# Fitting a nanobody to a bacterial DUF1499 protein

The surface this nanobody covered, on a bacterial DUF1499 domain-containing protein, ran from a helix across exposed strands to neighboring loops. It offered hydrophobic side chains, accessible backbone and several positive charges. All structures and binding outcomes here were computed predictions rather than measurements.

Target sequence: MRTRRLPDCPRTPNCVSSQASDPRQHVPPLELTGPTEGAMNRVSKIVLSLPGARLVSATDTYLHARVSTRWLRFVDDLELLLDPEAGLIHVRSASRVGRWDLGANRRRVETLRRKLEV

Starting nanobody: QVQLVESGGGSVQAGGSLRLSCAASGSLSSFNIVGWYRQAPGKQRELVAAIIDRRFKLYADFVKGRFTISRDNAKNTVYLQMNSLKPEDTAVYYCKAQKDEAVDYYDDYDYWGQGTQVTVSS

Here is the predicted structure of the unmutated complex.
């Protein structure tokens, strides 16, 4: 399960996932555009372009990054799981502390969606 | 604490090859990301190549298949084989090691070497 499904969101409002059944936590998966070969390499570079992002773990199909704000040092976990057969990237973005994220995790997913279109 | 020492830099003509080594004073087994960065004069330090979780390799776009990162666990050493070198590759090359432990207040999760100069003449 470690690399085939992303962890479930907790019941807090500071987590979004493309695999969440709760609509308040659900986001559409990202689209995997371009060739499957080298996809994670391209995805990793886009994730690292996010301010405060650093890689934690990666395989050909799974990526874990942490994204922090320089002002408050809050840290969010960003996890991606490539599904080449479906042409999709499943995503989970969740805050490590607190209960509220002021929409930051959903906004981060939308930022990734835009960057991946290019 | 770990100390990283780079070696293998030097001067080479365009089209030549160099092999950089990064020897660690302690075990690299607790580091999930090891890699190479470079900094040319007047530019920001940039990623060249990294090994993540011992097997996933990430390369910068400018590498274009010319460099290969590898790791020798027995020798506690990370290598960067650089082929088809160009004058644009001239920079100080730094080894970096990063732990995968939980975040705390410390900035010391990243360990850097002192750097080794690579100069590629045309």
């Amino acid at each position: 399960m470690r690399t085939r499904r992303l962890p479930d969101c907790p019941r807090t409002p500071n987590c979004v996932s493309s695999q969440a059944s709760d609509p308040r936590q659900h986001v559409p998966p990202l689209e995997l555009t371009g060739p499957t070969e080298g996809a994670m390499n391209r995805v990793s570079k886009i994730v690292l372009s996010l301010p405060g992002a650093r890689l934690v773990s990666a395989t050909d199909t799974y990526l874990h990054a942490r994204v922090s704000t320089r002002w408050l040092r809050f840290v969010d976990d960003l996890e991606l799981l490539l599904d080449p057969e479906a042409g999709l990237i499943h995503v989970r973005s969740a805050s490590r502390v607190g209960r509220w994220d002021l929409g930051a995790n959903r906004r981060r997913v939308e930022t990734l969606r835009r960057k991946l279109e290019v | 604490q770990v100390q990283l020492v780079e070696s293998g830099g030097g001067s080479v003509q365009a089209g030549g090859s160099l092999r950089l080594s990064c020897a660690a004073s302690g075990s690299l087994s607790s580091f999930n990301i090891v890699g190479w960065y470079r900094q040319a004069p007047g530019k920001q330090r940039e990623l060249v190549a990294a090994i993540i979780d011992r097997r996933f390799k990430l390369y910068a776009d400018f590498v274009k298949g010319r460099f290969t990162i590898s790791r020798d666990n027995a020798k506690n050493t990370v290598y960067l084989q650089m082929n088809s070198l160009k004058p644009e590759d001239t920079a100080v090359y730094y080894c970096k090691a990063q732990k995968d432990e939980a975040v705390d207040y410390y900035d010391d999760y990243d360990y850097w070497g002192q750097g080794t100069q690579v100069t590629v003449s045309s």

Numbering is sequential along each chain and follows no antibody scheme. Of the nanobody's three binding loops, CDR1 began against a target strand, CDR2 spanned that strand and the helix, and CDR3 reached the target's Arg54 and Arg66. Every change was to the nanobody, and each mutant was built on the running best and compared with it.

## The strand and the Arg96 loop

It seemed that p.Asp53Gly with p.Asp108Ala, when placed in the starting design, was favorable to predicted binding. Gly53 gave up the aspartate's hydrogen bonds to target Ser57 and Ala58, Ala108 grazed target Arg54, and binder Ile52 gained contact with target Leu55. Better packing may have outweighed the lost bonds. Both changes were kept.

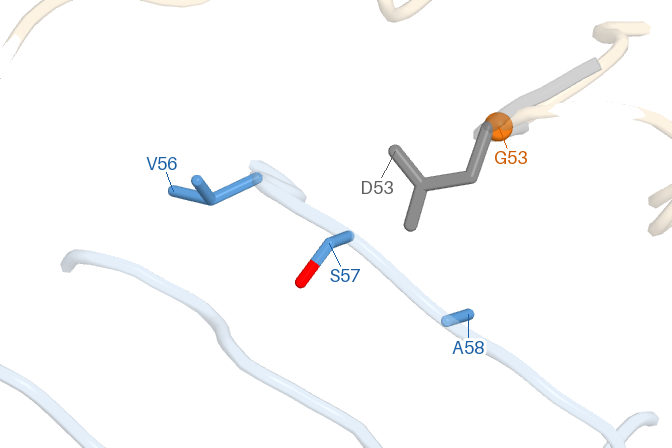
The p.Asp53Gly change, with the old side chain gray, the new residue orange, and target Val56, Ser57 and Ala58 blue. Here and below, any dashes link polar atoms that lie close in one sampled model; the description keeps to bonds found in a majority of the models.

The verdict on p.Glu101Ser, p.Ala102Gly and p.Val103Gly was improved predicted binding. The Gly102 backbone joined that of position 103 in hydrogen bonding to target Arg96, and binder Asp104 gained a salt bridge to the same arginine. Glycine allows unusual backbone angles, which may have helped CDR3 fit there. All three changes were carried forward.

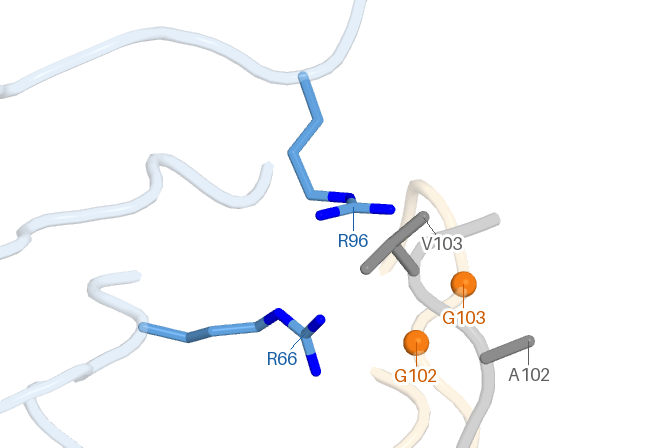
The p.Ala102Gly and p.Val103Gly changes beside target Arg66 and Arg96.

The short version for p.Ile52Ala with p.Asp100Thr: much worse expected binding. Ile52 had rested against target Leu55, Ser57 and Ala58, and Asp100 had formed a salt bridge with target Arg66. The mutant could not be placed reliably on the target, perhaps for want of hydrophobic bulk, negative charge or both, and was dropped.

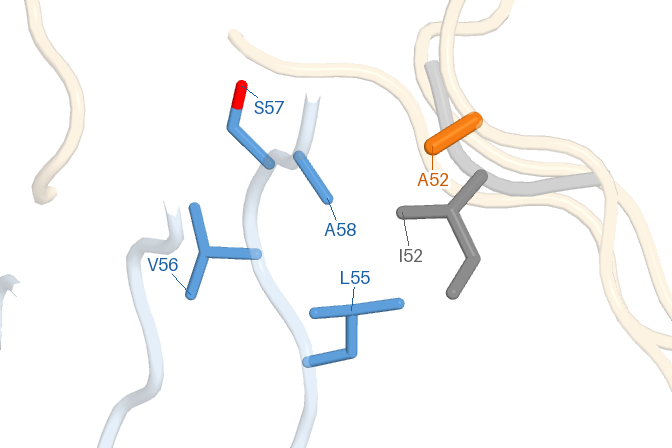
The p.Ile52Ala change beside target Leu55 through Ala58.

Placed in the running best, p.Ser30Gly, p.Gln98Glu and p.Ser101Gly seemed strongly unfavorable to predicted binding. Neither serine had made steady contact. Gln98 had hydrogen bonded to target Arg54 and the Leu55 backbone, whereas Glu98 formed a salt bridge with Arg54. Glutamate cannot donate a hydrogen bond as glutamine does, which may have mattered in this arrangement. Binder Asn32 also lost its bond to the target's Val56 backbone. Nothing was kept.

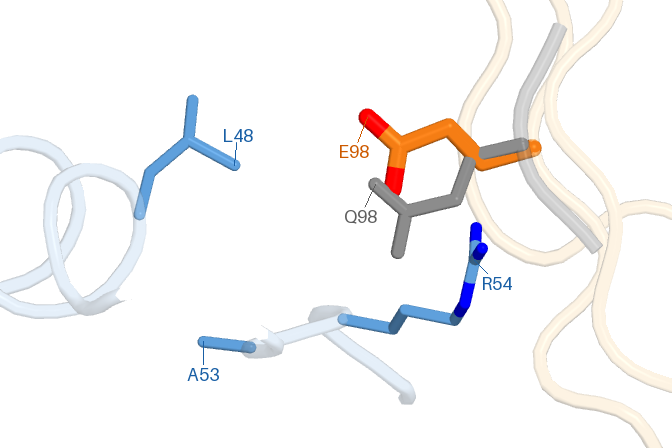
The p.Gln98Glu change near target Leu48, Ala53 and Arg54, with the old binder laid onto the new pose.

## The helix and the strand edge

The computed verdict on p.Asn32Ser with p.Phe56Lys was greatly reduced binding. Asn32 had bonded to target backbone, and Phe56 had nestled among target Met40, Asn41, Ala58 and Thr59. A charged, flexible lysine was plausibly a poor substitute for that ring, though the shorter serine could also have contributed. No dependable complex emerged, and the running best stood.

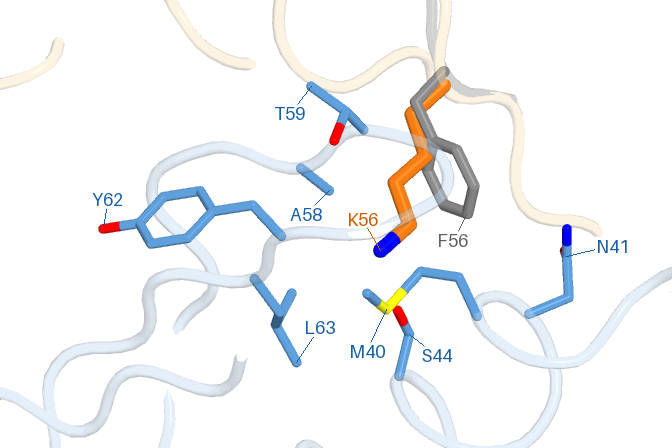
The p.Phe56Lys change, laid onto the earlier design's pose, near target Met40, Asn41, Ala58 and Thr59.

For p.Gly53Ser with p.Gln98Phe, the short version was far worse predicted binding. Gly53 had made no steady contact, while a phenylalanine ring could not supply Gln98's hydrogen bonds to target Arg54 and Leu55. With the mutant's placement uncertain, that explanation remained tentative. The pair was discarded.

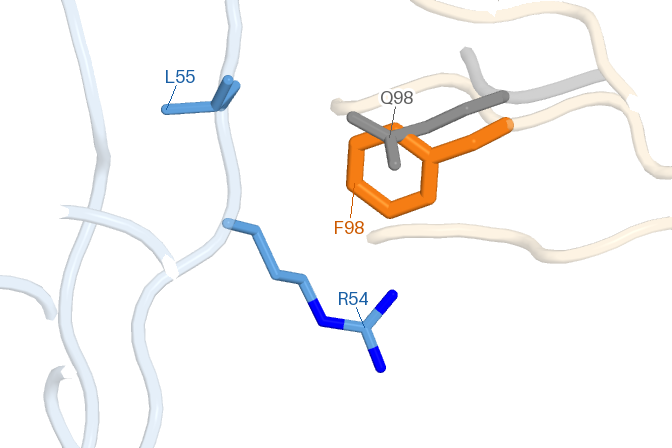
The p.Gln98Phe change beside target Arg54 and Leu55.

## The arginines facing CDR3

It seemed that p.Tyr105Ile with p.Asp110Ser was highly unfavorable to modelled binding. Position 105 shifted from target Phe74 to Val75, and Ser110 lost the aspartate's salt bridge to target Arg54, although binder Asp100 picked one up. Binder Asp104 also let go of target Arg96, suggesting a wider disturbance of CDR3. Neither change was retained.

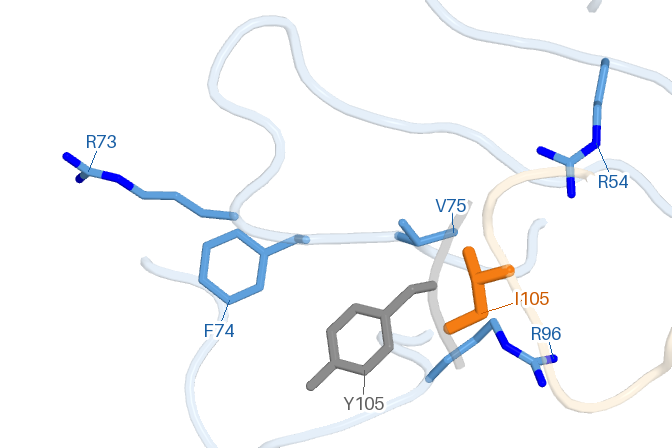
The p.Tyr105Ile change among target Arg54, Arg73, Phe74, Val75 and Arg96.

The verdict on p.Gly102Ala, p.Gly103Ala and p.Ala108Asp was reduced predicted binding. The glycines' backbone bonds to target Arg96 vanished, as did binder Asp104's salt bridge, and Asp108 only brushed target Arg54 where alanine had sat against it. This fitted the idea that the glycines helped the loop reach Arg96, without isolating their effect. The running best stayed.

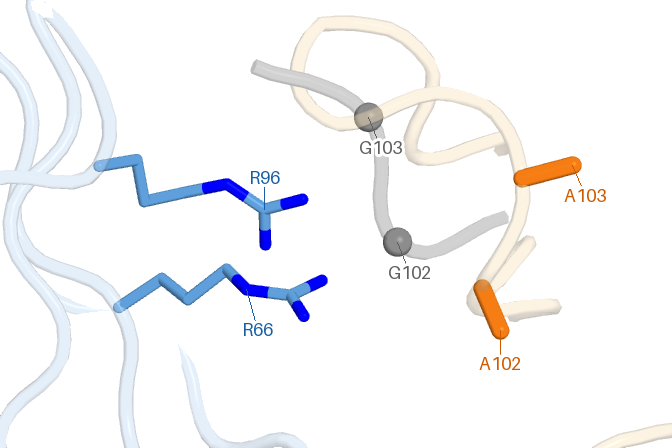
The p.Gly102Ala and p.Gly103Ala changes beside target Arg66 and Arg96.

The short version for p.Ile33Gln, p.Asp104Arg and p.Asp110Glu: better expected binding. Gln33 made only faint contact with target Leu55, and positions 104 and 110 lost their salt bridges to target Arg96 and Arg54, respectively. However, binder Asp100 gained a bridge to Arg54, and binder Lys96 no longer sat near that like charge. Reduced repulsion may have helped, but the rejected p.Tyr105Ile mutant shared those shifts, so the contacts did not fully explain the gain. This became the running best.

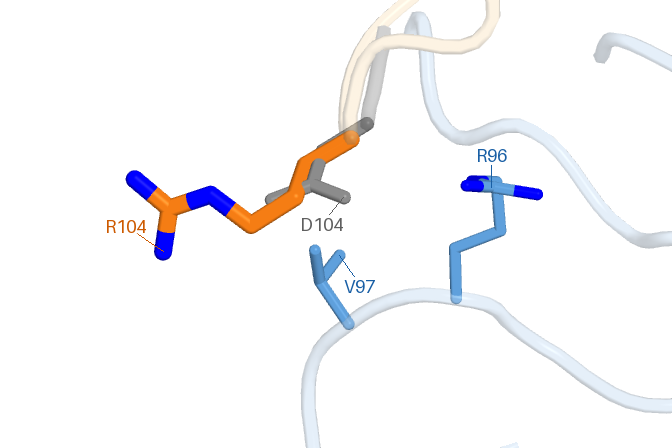
The p.Asp104Arg change beside target Arg96 and Val97.

## The helix and loops flanking the site

In the running best, p.Leu58Pro, p.Tyr59Phe and p.Tyr105Ser appeared very unfavorable to predicted binding. Leu58 had lain against target Asn41, Ser44 and Lys45, the Tyr59 backbone had bonded to Lys45, and Tyr105 had met target Phe74. Proline may have distorted the backbone facing the helix, while serine removed an aromatic surface. The mutant found no convincing fit and was set aside.

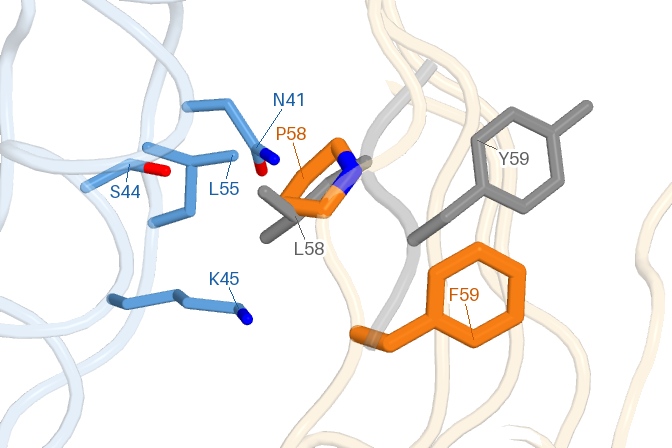
The p.Leu58Pro and p.Tyr59Phe changes near target Asn41, Ser44, Lys45 and Leu55.

The modelled verdict on p.Gln33Glu with p.Arg104Asp was improved binding. Glu33 made no steady contact, while Asp104 restored the salt bridge to target Arg96 and still touched Val97. Binder Asn32 and Gly103 gained hydrogen bonds to target Leu55 and Arg66, respectively. Facing Arg96 with an opposite charge was a plausible reason, though neither change was tested alone. Both were carried forward.

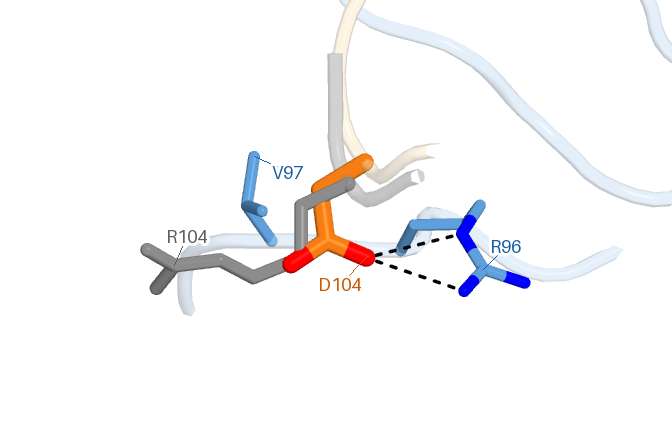
The p.Arg104Asp change beside target Arg96 and Val97.

## Arg54 and its surroundings

For p.Arg55Asp with p.Gln98Glu, the short version was essentially no change in predicted binding. Binder position 55 made no steady contact either way, and Glu98 leaned on target Arg54 as glutamine had. Gln98 no longer made its earlier hydrogen bonds, which may explain why glutamate was tolerated this time. The running best was left as it was.

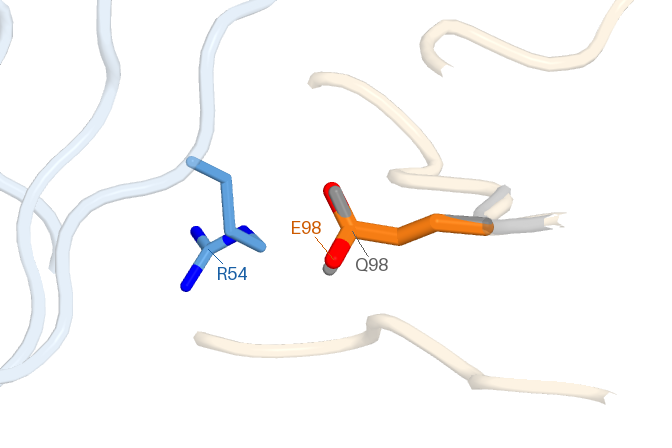
The p.Gln98Glu change beside target Arg54.

It seemed that p.Asn32Met, p.Ile52Glu and p.Asp100Trp were sharply unfavorable to computed binding. Asn32 had bonded to the target's Leu55 backbone, Ile52 had covered target Leu55 and Ser57, and Asp100 had bridged target Arg54 and Arg66. Each replacement abandoned the chemistry of its contact, so any could have been responsible. No reliable complex formed in the prediction, and the mutant was dropped.

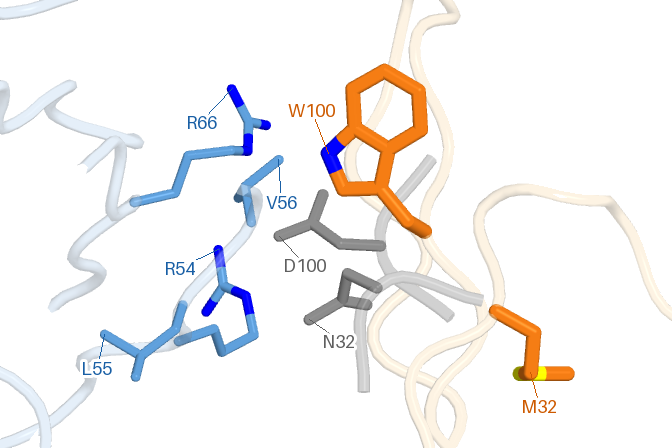
The p.Asp100Trp and p.Asn32Met changes, laid onto the earlier design's pose, near target Arg54, Leu55, Val56 and Arg66.

The verdict on p.Asn32Tyr, p.Leu58Met and p.Asp100Asn was greatly reduced predicted binding. Asn100 kept roughly the aspartate's shape but lacked the charge that had paired with target Arg54 and Arg66. A bulky tyrosine at the strand or a more flexible methionine at the helix could also have hurt. The placement was too uncertain to tell, and none was kept.

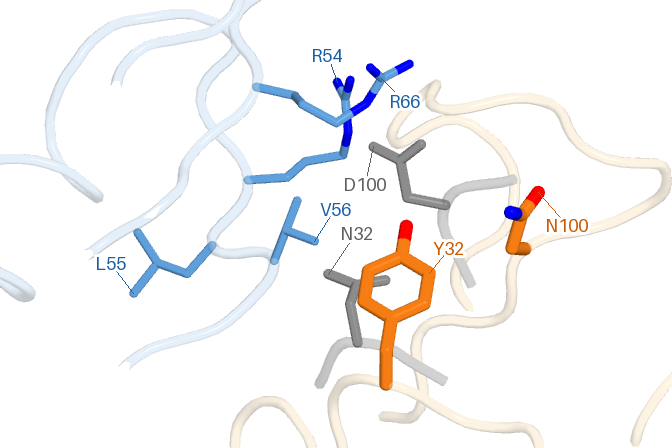
The p.Asn32Tyr and p.Asp100Asn changes, laid onto the earlier design's pose, near target Arg54, Leu55, Val56 and Arg66.

The short version for p.Leu58Thr, p.Asp104His and p.Tyr106Arg: much worse expected binding. The smaller Thr58 only skimmed the helix, and His104 lost the salt bridge to target Arg96. Tyr106 had lain against target Arg54 and Arg73, bonding backbone to backbone with the latter, whereas Arg106 held no steady contact, perhaps through charge repulsion. The running best stood.

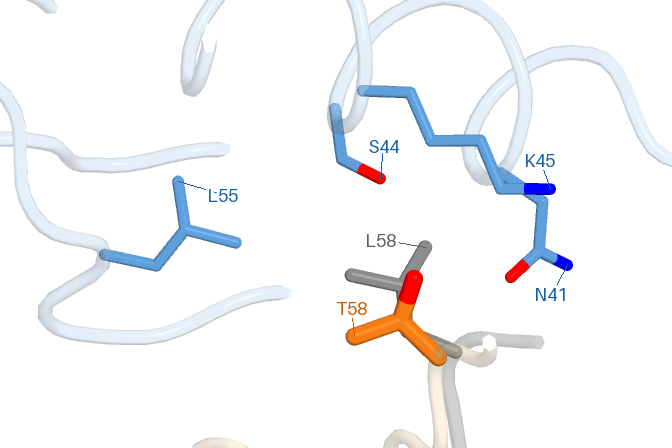
The p.Leu58Thr change near target Asn41, Ser44, Lys45 and Leu55.

Placed in the running best, p.Asn32Ile with p.Asp100Ser seemed strongly unfavorable to predicted binding. An isoleucine side chain could not repeat Asn32's hydrogen bond to target backbone, nor serine Asp100's salt bridges to target Arg54 and Arg66. Either loss might explain why no trustworthy arrangement emerged. The pair was discarded.

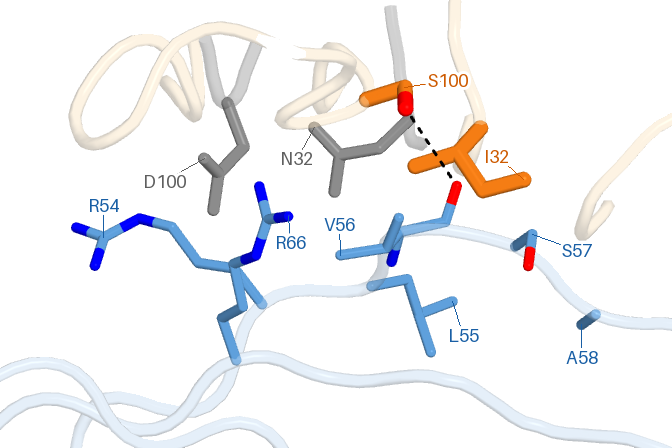
The p.Asn32Ile and p.Asp100Ser changes near target Arg54 through Ala58 and Arg66.

## The whole interface

The overall best was the mutant that introduced p.Gln33Glu and p.Arg104Asp, and it was predicted to bind far better than the start. Its net changes were p.Ile33Glu, p.Asp53Gly, p.Glu101Ser, p.Ala102Gly, p.Val103Gly, p.Asp108Ala and p.Asp110Glu.

Final nanobody: QVQLVESGGGSVQAGGSLRLSCAASGSLSSFNEVGWYRQAPGKQRELVAAIIGRRFKLYADFVKGRFTISRDNAKNTVYLQMNSLKPEDTAVYYCKAQKDSGGDYYDAYEYWGQGTQVTVSS

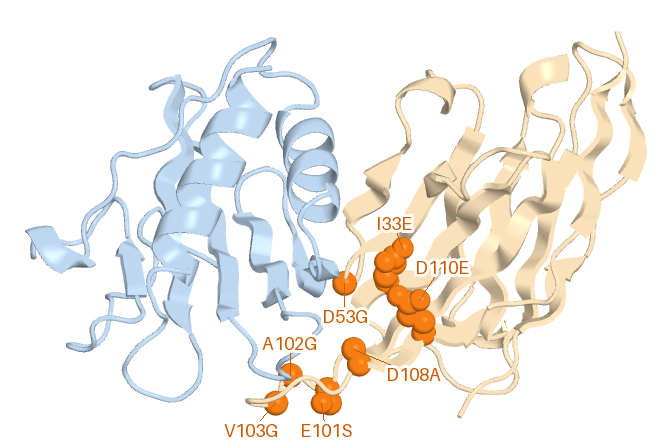
The final complex, with the target pale blue, the binder pale orange and side chains that differ from the start as orange spheres.

The predictions favored a binder that met the target's arginines with well-placed acids: Asp100 for Arg54 and Arg66, and Asp104 for Arg96, with flexible glycines at 102 and 103. They also favored hydrophobic or aromatic cover, from binder Ile52 on the strand, Phe56 and Leu58 at the helix, and Tyr105 and Tyr106 at the target's Arg73 loop. Binder Asn32 supplied a compact polar partner for the strand's backbone.

Since changes always came in groups, these preferences remained inferences. The predictions argued against neutralizing Asp100, replacing Asn32 or the CDR3 glycines, shrinking or charging the hydrophobic contacts, and putting proline against the target's helix.